Edits to a helical minibinder against DNA-binding protein HU-beta

The binder covered a surface of DNA-binding protein HU-beta, from the Terrabacteria group, where valines from a loop and a helix lay among charged side chains. All structures and binding outcomes described here were computed, and none was measured.

Target sequence: MNQRELAWQVAKQLDYNKADVEEIIDCFLRNITTAMAAGEKVRLVGFGIFETHNRAGREGRNPQTGEKIFIPETKTPAFIAGRVLKDAVKHTPQTETPPLS

Starting binder sequence: SELDEMQSRVSLLYIETQKEAEQIKDPKARRRRLRILRDSLMEYEEKVEEAGDNDEALRKIAEKYAEVFEKMLKTVEALLEEEENQ

Backbone model:
């Protein structure tokens, strides 16, 4: 399933215009990107957290010469799945209750 | 752990309630139920975050919200049953 197919599924479920939903979803993703680039976390209830992980600058060595080098700080985007999402992927929710004990 | 099982129960009650609420035919009732459900999950997740590693607090929070979502599930099931019998 690609982004367009997902948007059309949302549009059908809500009885909304397909093109409008495509634009909303595109804008939604852009806003997550902008927030993360600014160092903000984006917490989505029942889904997860979009955040950046920083690796501090550190000393390293050139493996061929042994010379000290500086490895600069890097930022990596990450997604931390929330508990509801993890449980939904692991189980099929319905009226039956899985064994808890 | 017991705490892990209690927290999984909260999640699964939420998931089932959401799945059932999606089946409500009346658009206004469906939207209202889904909004209330999401807001309650947000409250639950905020309280879990605030509790941190305090297991006693986490247990009490999980017990409270299992009851909250269980009542919501019963409300949604009653609405669906009413729609089926119209």

The binder's first helix initially ran along target Arg83, Val84, Asp87 and Ala88, while its second faced Arg43, Val45 and Gly46. Every edit was made in the binder, and each mutant was compared with the parent sequence, the best design up to that point.

1. Q7A with L41V was predicted to diminish binding greatly, and the pair was dropped. Binder Gln7 in the first helix had hydrogen-bonded to target Arg83, and Leu41 in the second had rested against target Val45 and Val84. The mutant could not be placed reliably on the target. Both edits shortened contacting side chains, but their effects were not separated.

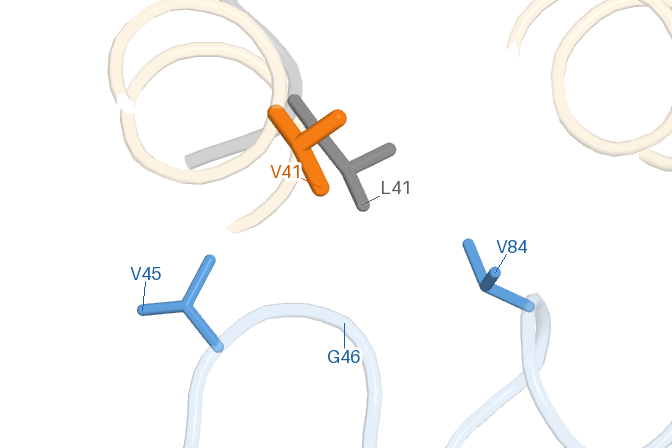
L41V near target Val45, Gly46 and Val84, with the old side chain gray, the new one orange and target residues blue. Only one of the repeated predictions is pictured each time, with dashes for its possible hydrogen bonds; the description keeps to bonds found in a majority of the models.

2. M42P gave a poorer predicted binder and was discarded. Binder Met42 had lain against target Val45, and the mutant had no dependable bound arrangement. Proline lacks a backbone amide hydrogen and probably distorted the second helix.

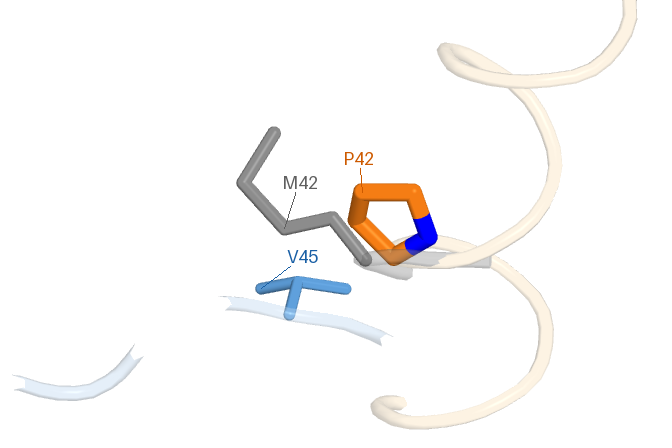
M42P beside target Val45.

3. D4N with E5R left the modelled interface about as good as before and was not kept. Early in the first helix, binder Asn4 hydrogen-bonded to target Arg83 but lacked the salt bridge of Asp4. Arg5 lost the contact that Glu5 had made with target Leu100. Neither lost interaction appeared essential.

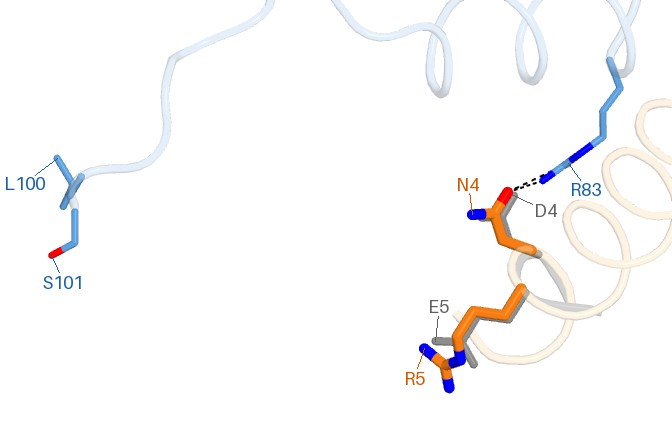
D4N and E5R with target Arg83, Leu100 and Ser101.

4. L12Q was expected to bind about as well as the parent sequence, which was retained. Binder Leu12 in the first helix had touched target Pro98, whereas Gln12 leaned on His91. The position evidently accepted a polar side chain.

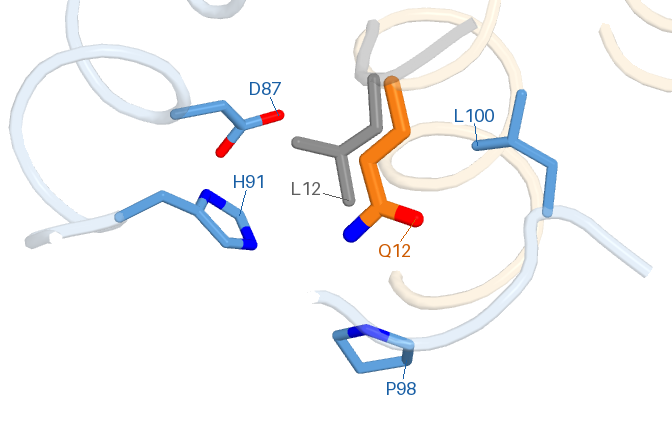
L12Q among target Asp87, His91, Pro98 and Leu100.

5. E5D had little effect on predicted binding and was set aside. The shorter acid at binder position 5 no longer reached target Leu100, again suggesting that this contact with the target's tail mattered little.

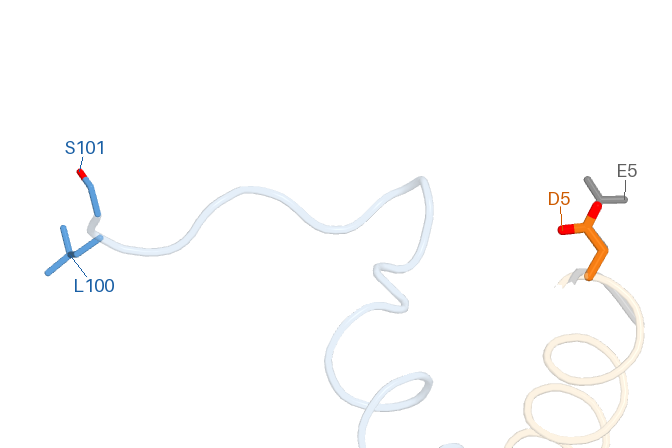
E5D near target Leu100 and Ser101.

6. K19Y was predicted to destabilize the complex severely and was rejected. Binder Lys19 in the first helix had only grazed target Gln94, yet no trustworthy placement emerged with tyrosine. The rigid ring may have crowded the target's tail, although so slight an original contact did not explain the result.

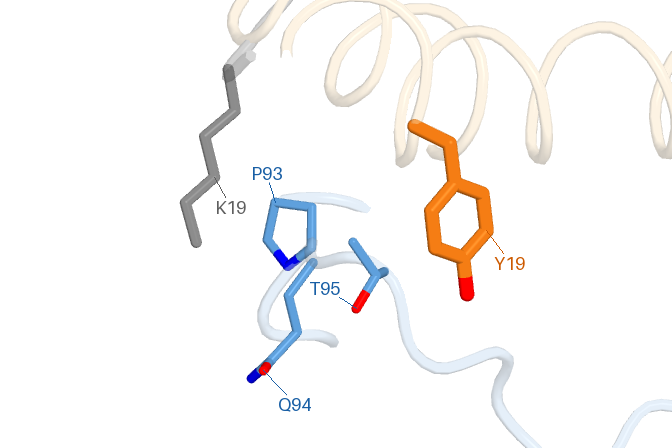
K19Y, laid onto the earlier design's pose, near target Pro93, Gln94 and Thr95.

7. With S11D the modelled interface deteriorated sharply, so serine stayed. Binder Ser11 in the first helix had nestled against target Val84 and Asp87, hydrogen-bonding to the latter. The mutant's binding position was uncertain. A carboxylate here would probably repel Asp87 and be costly to bury beside a valine.

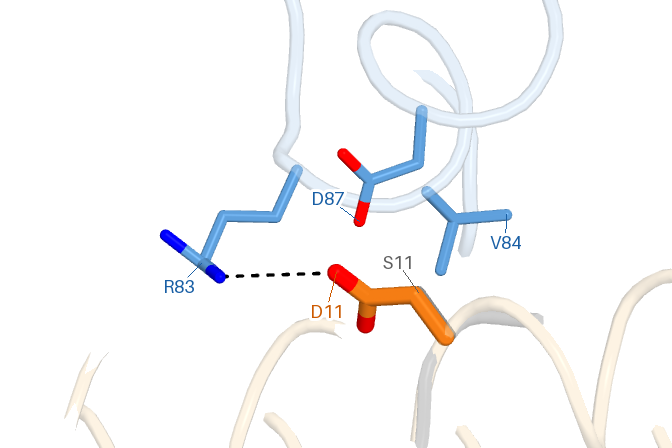
S11D with target Arg83, Val84 and Asp87.

8. S8T with K47A was predicted to boost binding, and this mutant became the parent sequence. Binder Thr8 kept the hydrogen bond from Ser8 to target Arg83, while position 47 in the second helix made no lasting target contact as either residue. Binder Gln7 stopped packing against target Arg83, as did Ile15 against Asp87. These contacts did not account for the gain, and neither edit could be credited alone.

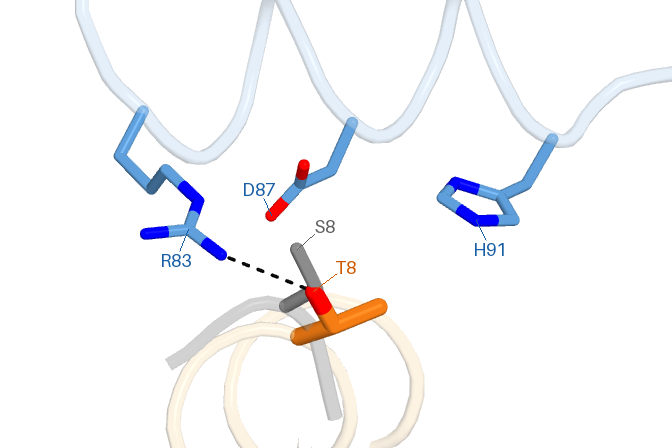
S8T with target Arg83, Asp87 and His91.

9. S11E was expected to be a much weaker binder and was not adopted. The fit of binder Ser11 against target Val84 and Asp87 gave way to a complex that could not be modelled with confidence. As with aspartate, a larger, negative side chain seemed ill suited to a close approach to Asp87.

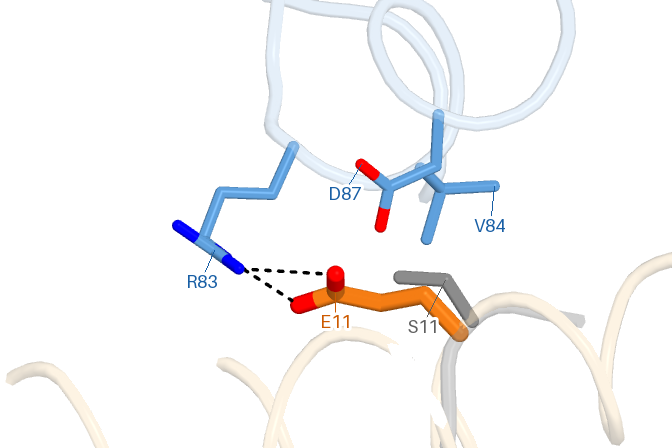
S11E with target Arg83, Val84 and Asp87.

10. With M42E the modelled interface improved, and the edit was carried forward. Binder Glu42 lay against target Val45 as methionine had, presumably through its methylene groups. Unlike proline, glutamate suits a helix, but the unchanged contact left its advantage over methionine unexplained.

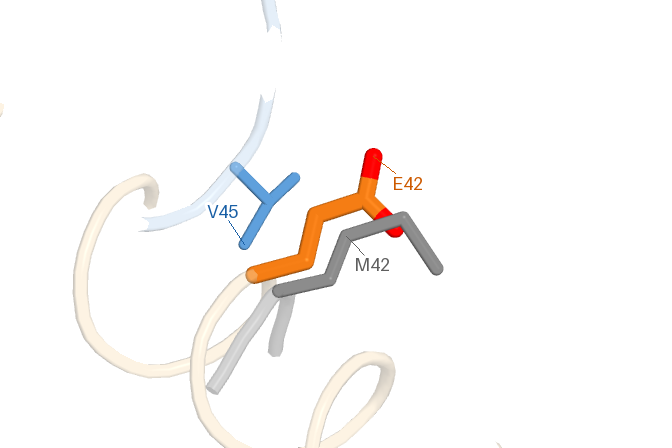
M42E beside target Val45.

11. E45K produced a far poorer predicted binder and was discarded. Binder Glu45 in the second helix had hydrogen-bonded to the backbone of target Gly46, and the mutant found no convincing placement. A carboxylate can accept a bond from a backbone amide, which the lysine amine cannot do.

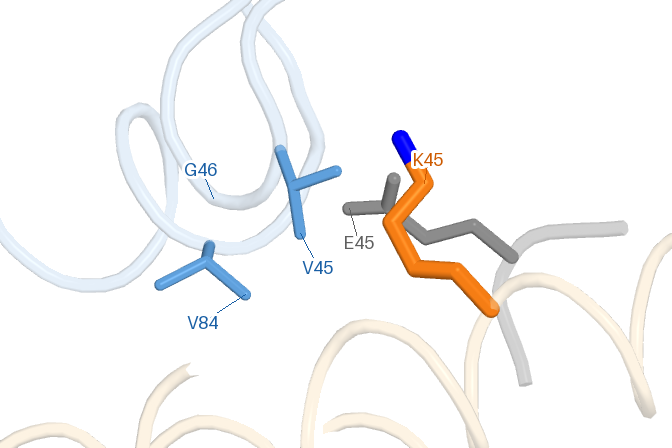
E45K near target Val45, Gly46 and Val84.

12. Q7E with E49D was predicted neither to stabilize nor to destabilize the complex appreciably, and the parent sequence stood. Binder Glu7 turned the hydrogen bond with target Arg83 into a salt bridge. Asp49 in the second helix preserved the salt bridge of Glu49 with target Arg43. The added charge pair brought no evident benefit, perhaps because water competed for it.

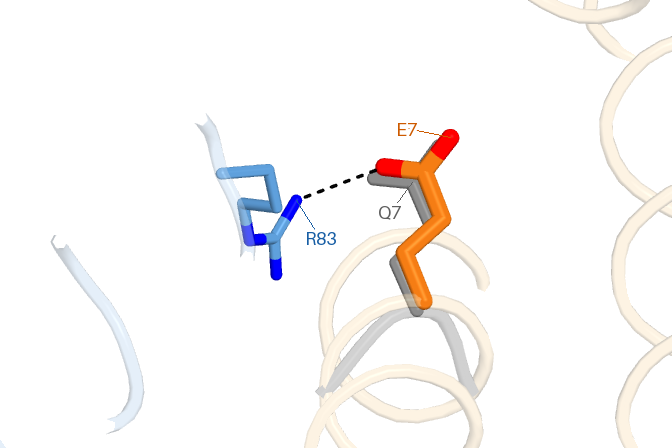
Q7E beside target Arg83.

13. E45D was predicted to diminish binding and was dropped. Binder Asp45 lost the hydrogen bond to the target Gly46 backbone and merely brushed Val45. The salt bridge from binder Glu49 to target Arg43 also disappeared. Taken with the lysine mutant, this suggested that position 45 needed both an acceptor group and the reach of glutamate.

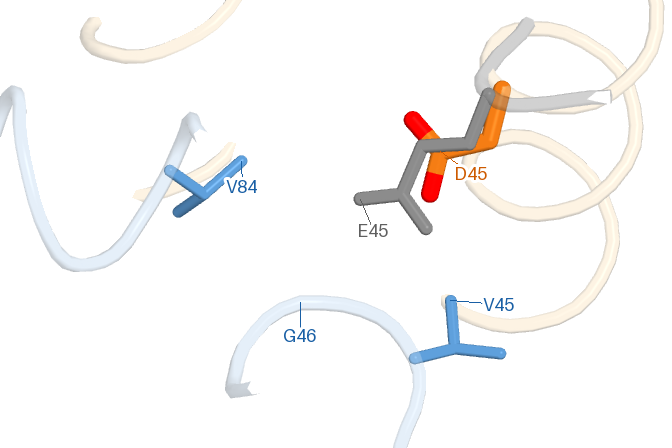
E45D near target Val45, Gly46 and Val84.

14. R31M with L41A, both in the second helix, was expected to be a weaker binder and was rejected. Binder Arg31 had only skimmed target Tyr16, and Met31 had no persistent partner. Ala41 scarcely reached target Val45, whereas leucine had spanned Val45 and Val84. Lost hydrophobic packing was the likelier cause, consistent with the L41V mutant, although position 41 was never edited alone.

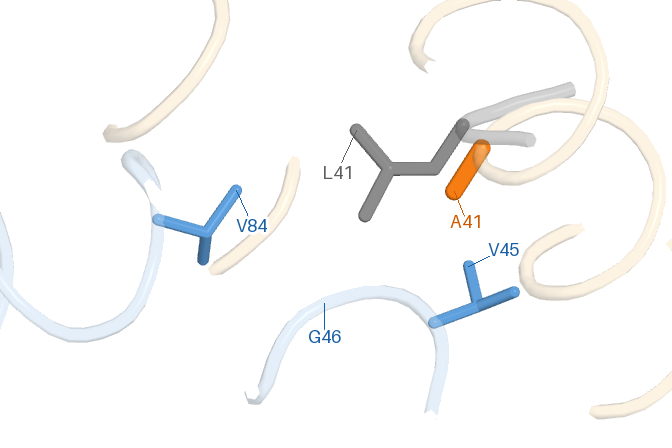
L41A near target Val45, Gly46 and Val84.

15. E22I was predicted to stabilize the complex and entered the parent sequence. Binder Glu22 in the first helix had hardly met target Gln13, but Ile22 settled against it, and binder Arg30 gained packing against target Leu14. Contacts from binder Arg38 to target Val45 and from Glu49 to Arg43 were lost. The nonpolar side chain apparently extended the interface onto another target helix, outweighing those losses.

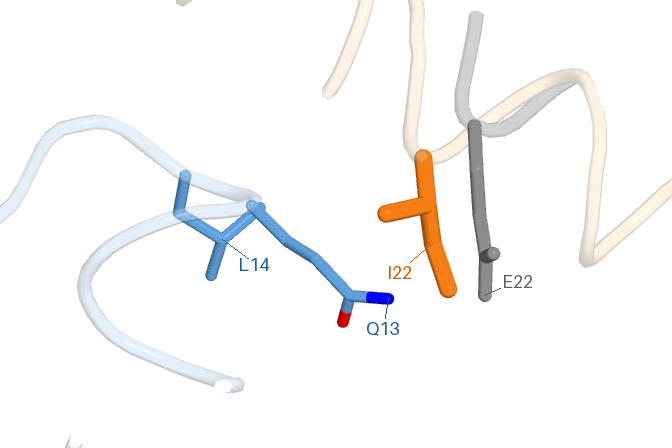
E22I with target Gln13 and Leu14.

16. R38F left predicted binding essentially unchanged and was not retained. Binder Arg38 in the second helix was by then only just touching target Val45, and Phe38 made fuller contact. Extra packing may have added little because binder Leu41 and Glu42 already covered this valine.

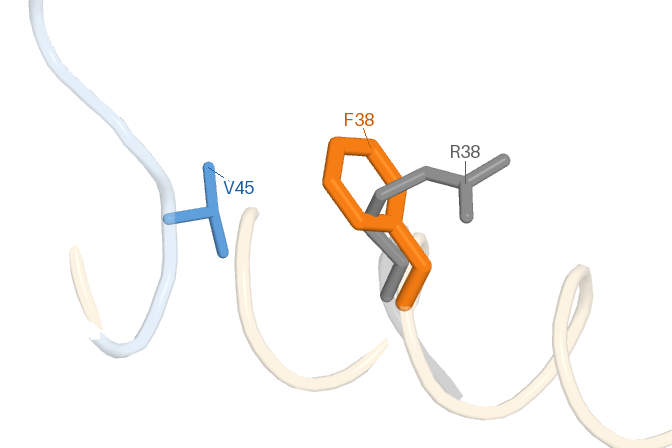
R38F beside target Val45.

17. Q7R was a comparable predicted binder, so glutamine remained. Binder Arg7 replaced the hydrogen bond to target Arg83 with a nearby like charge, while binder Thr8 gained contact with target Asp87. Since either charge was tolerated, position 7 seemed to contribute little specificity.

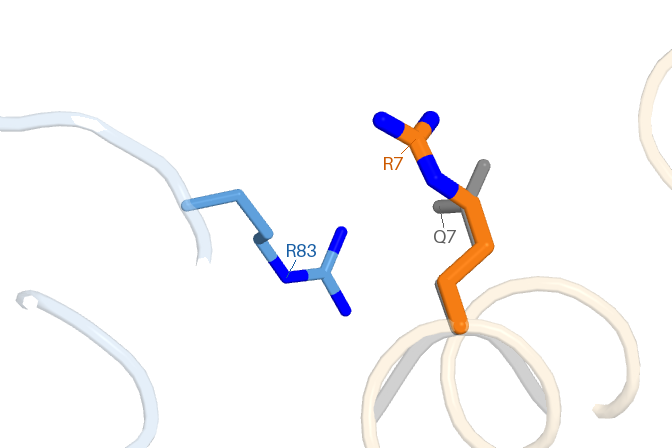
Q7R beside target Arg83.

18. With K19N the modelled interface neither improved nor deteriorated, and the edit was left out. Neither Lys19 nor Asn19 of the binder held a regular target contact. The earlier tyrosine result therefore probably reflected the ring rather than the loss of lysine.

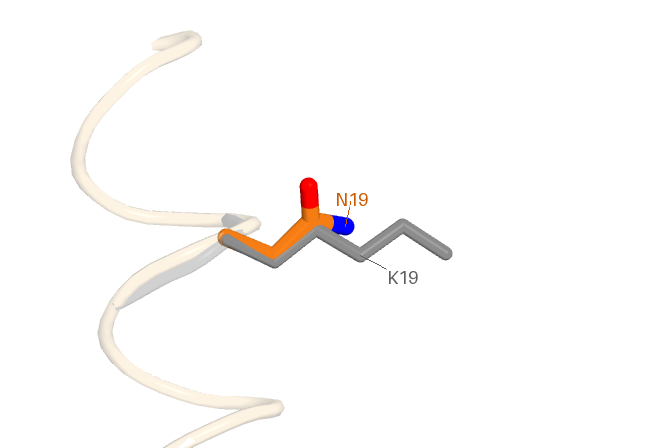
K19N, with no target residue close enough to be drawn.

19. S11I with R30G was predicted to diminish binding greatly and was discarded. Binder Ile11 pressed against target Arg83, Val84 and Asp87 but lost the serine's hydrogen bond to Asp87. Gly30 gave up the packing and backbone hydrogen bond that Arg30 had made with target Leu14, and may have loosened the second helix. Binder Thr8 also lost a contact with target His91. Either edit could have been responsible, although every larger residue tried at position 11 accompanied a steep decline.

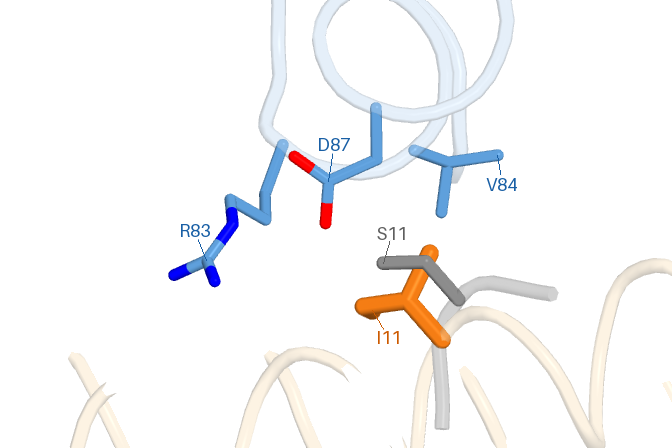
S11I with target Arg83, Val84 and Asp87.

The best design was mutant 15, which carried S8T, E22I, M42E and K47A. It was expected to be a much stronger binder than the starting design, and its interface was modelled with confidence.

Final binder sequence: SELDEMQTRVSLLYIETQKEAIQIKDPKARRRRLRILRDSLEEYEEAVEEAGDNDEALRKIAEKYAEVFEKMLKTVEALLEEEENQ

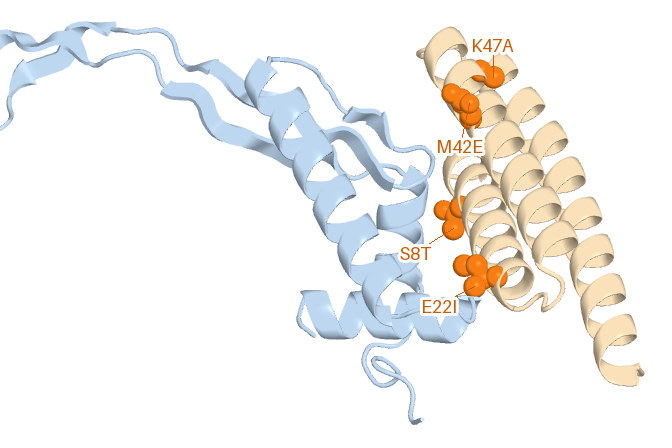
The final complex, with the target pale blue, the binder pale orange and side chains that differ from the start as orange spheres.

The predictions favored a small hydroxyl side chain at binder position 11, bonded to target Asp87, and a full-length glutamate at 45, reaching the target Gly46 backbone. Around these, binder Tyr14, Ile15 and Leu41 covered the hydrophobic patch of target Val45, Val84 and Ala88, with glutamate preferred at 42. Isoleucine at binder position 22 was favored against target Gln13, and Arg30 held neighboring Leu14, though its contribution was not isolated. Binder Asp4, Gln7 and Thr8 gave target Arg83 polar partners, but charge at 4 and 7 seemed to matter little, and positions 5, 12 and 38 tolerated the changes tried. The predictions argued against acids at 11, tyrosine at 19, proline at 42 and lysine or aspartate at 45. Less certainly, because the edits were paired, they also disfavored shortening Leu41, placing isoleucine at 11 or replacing Arg30 with glycine.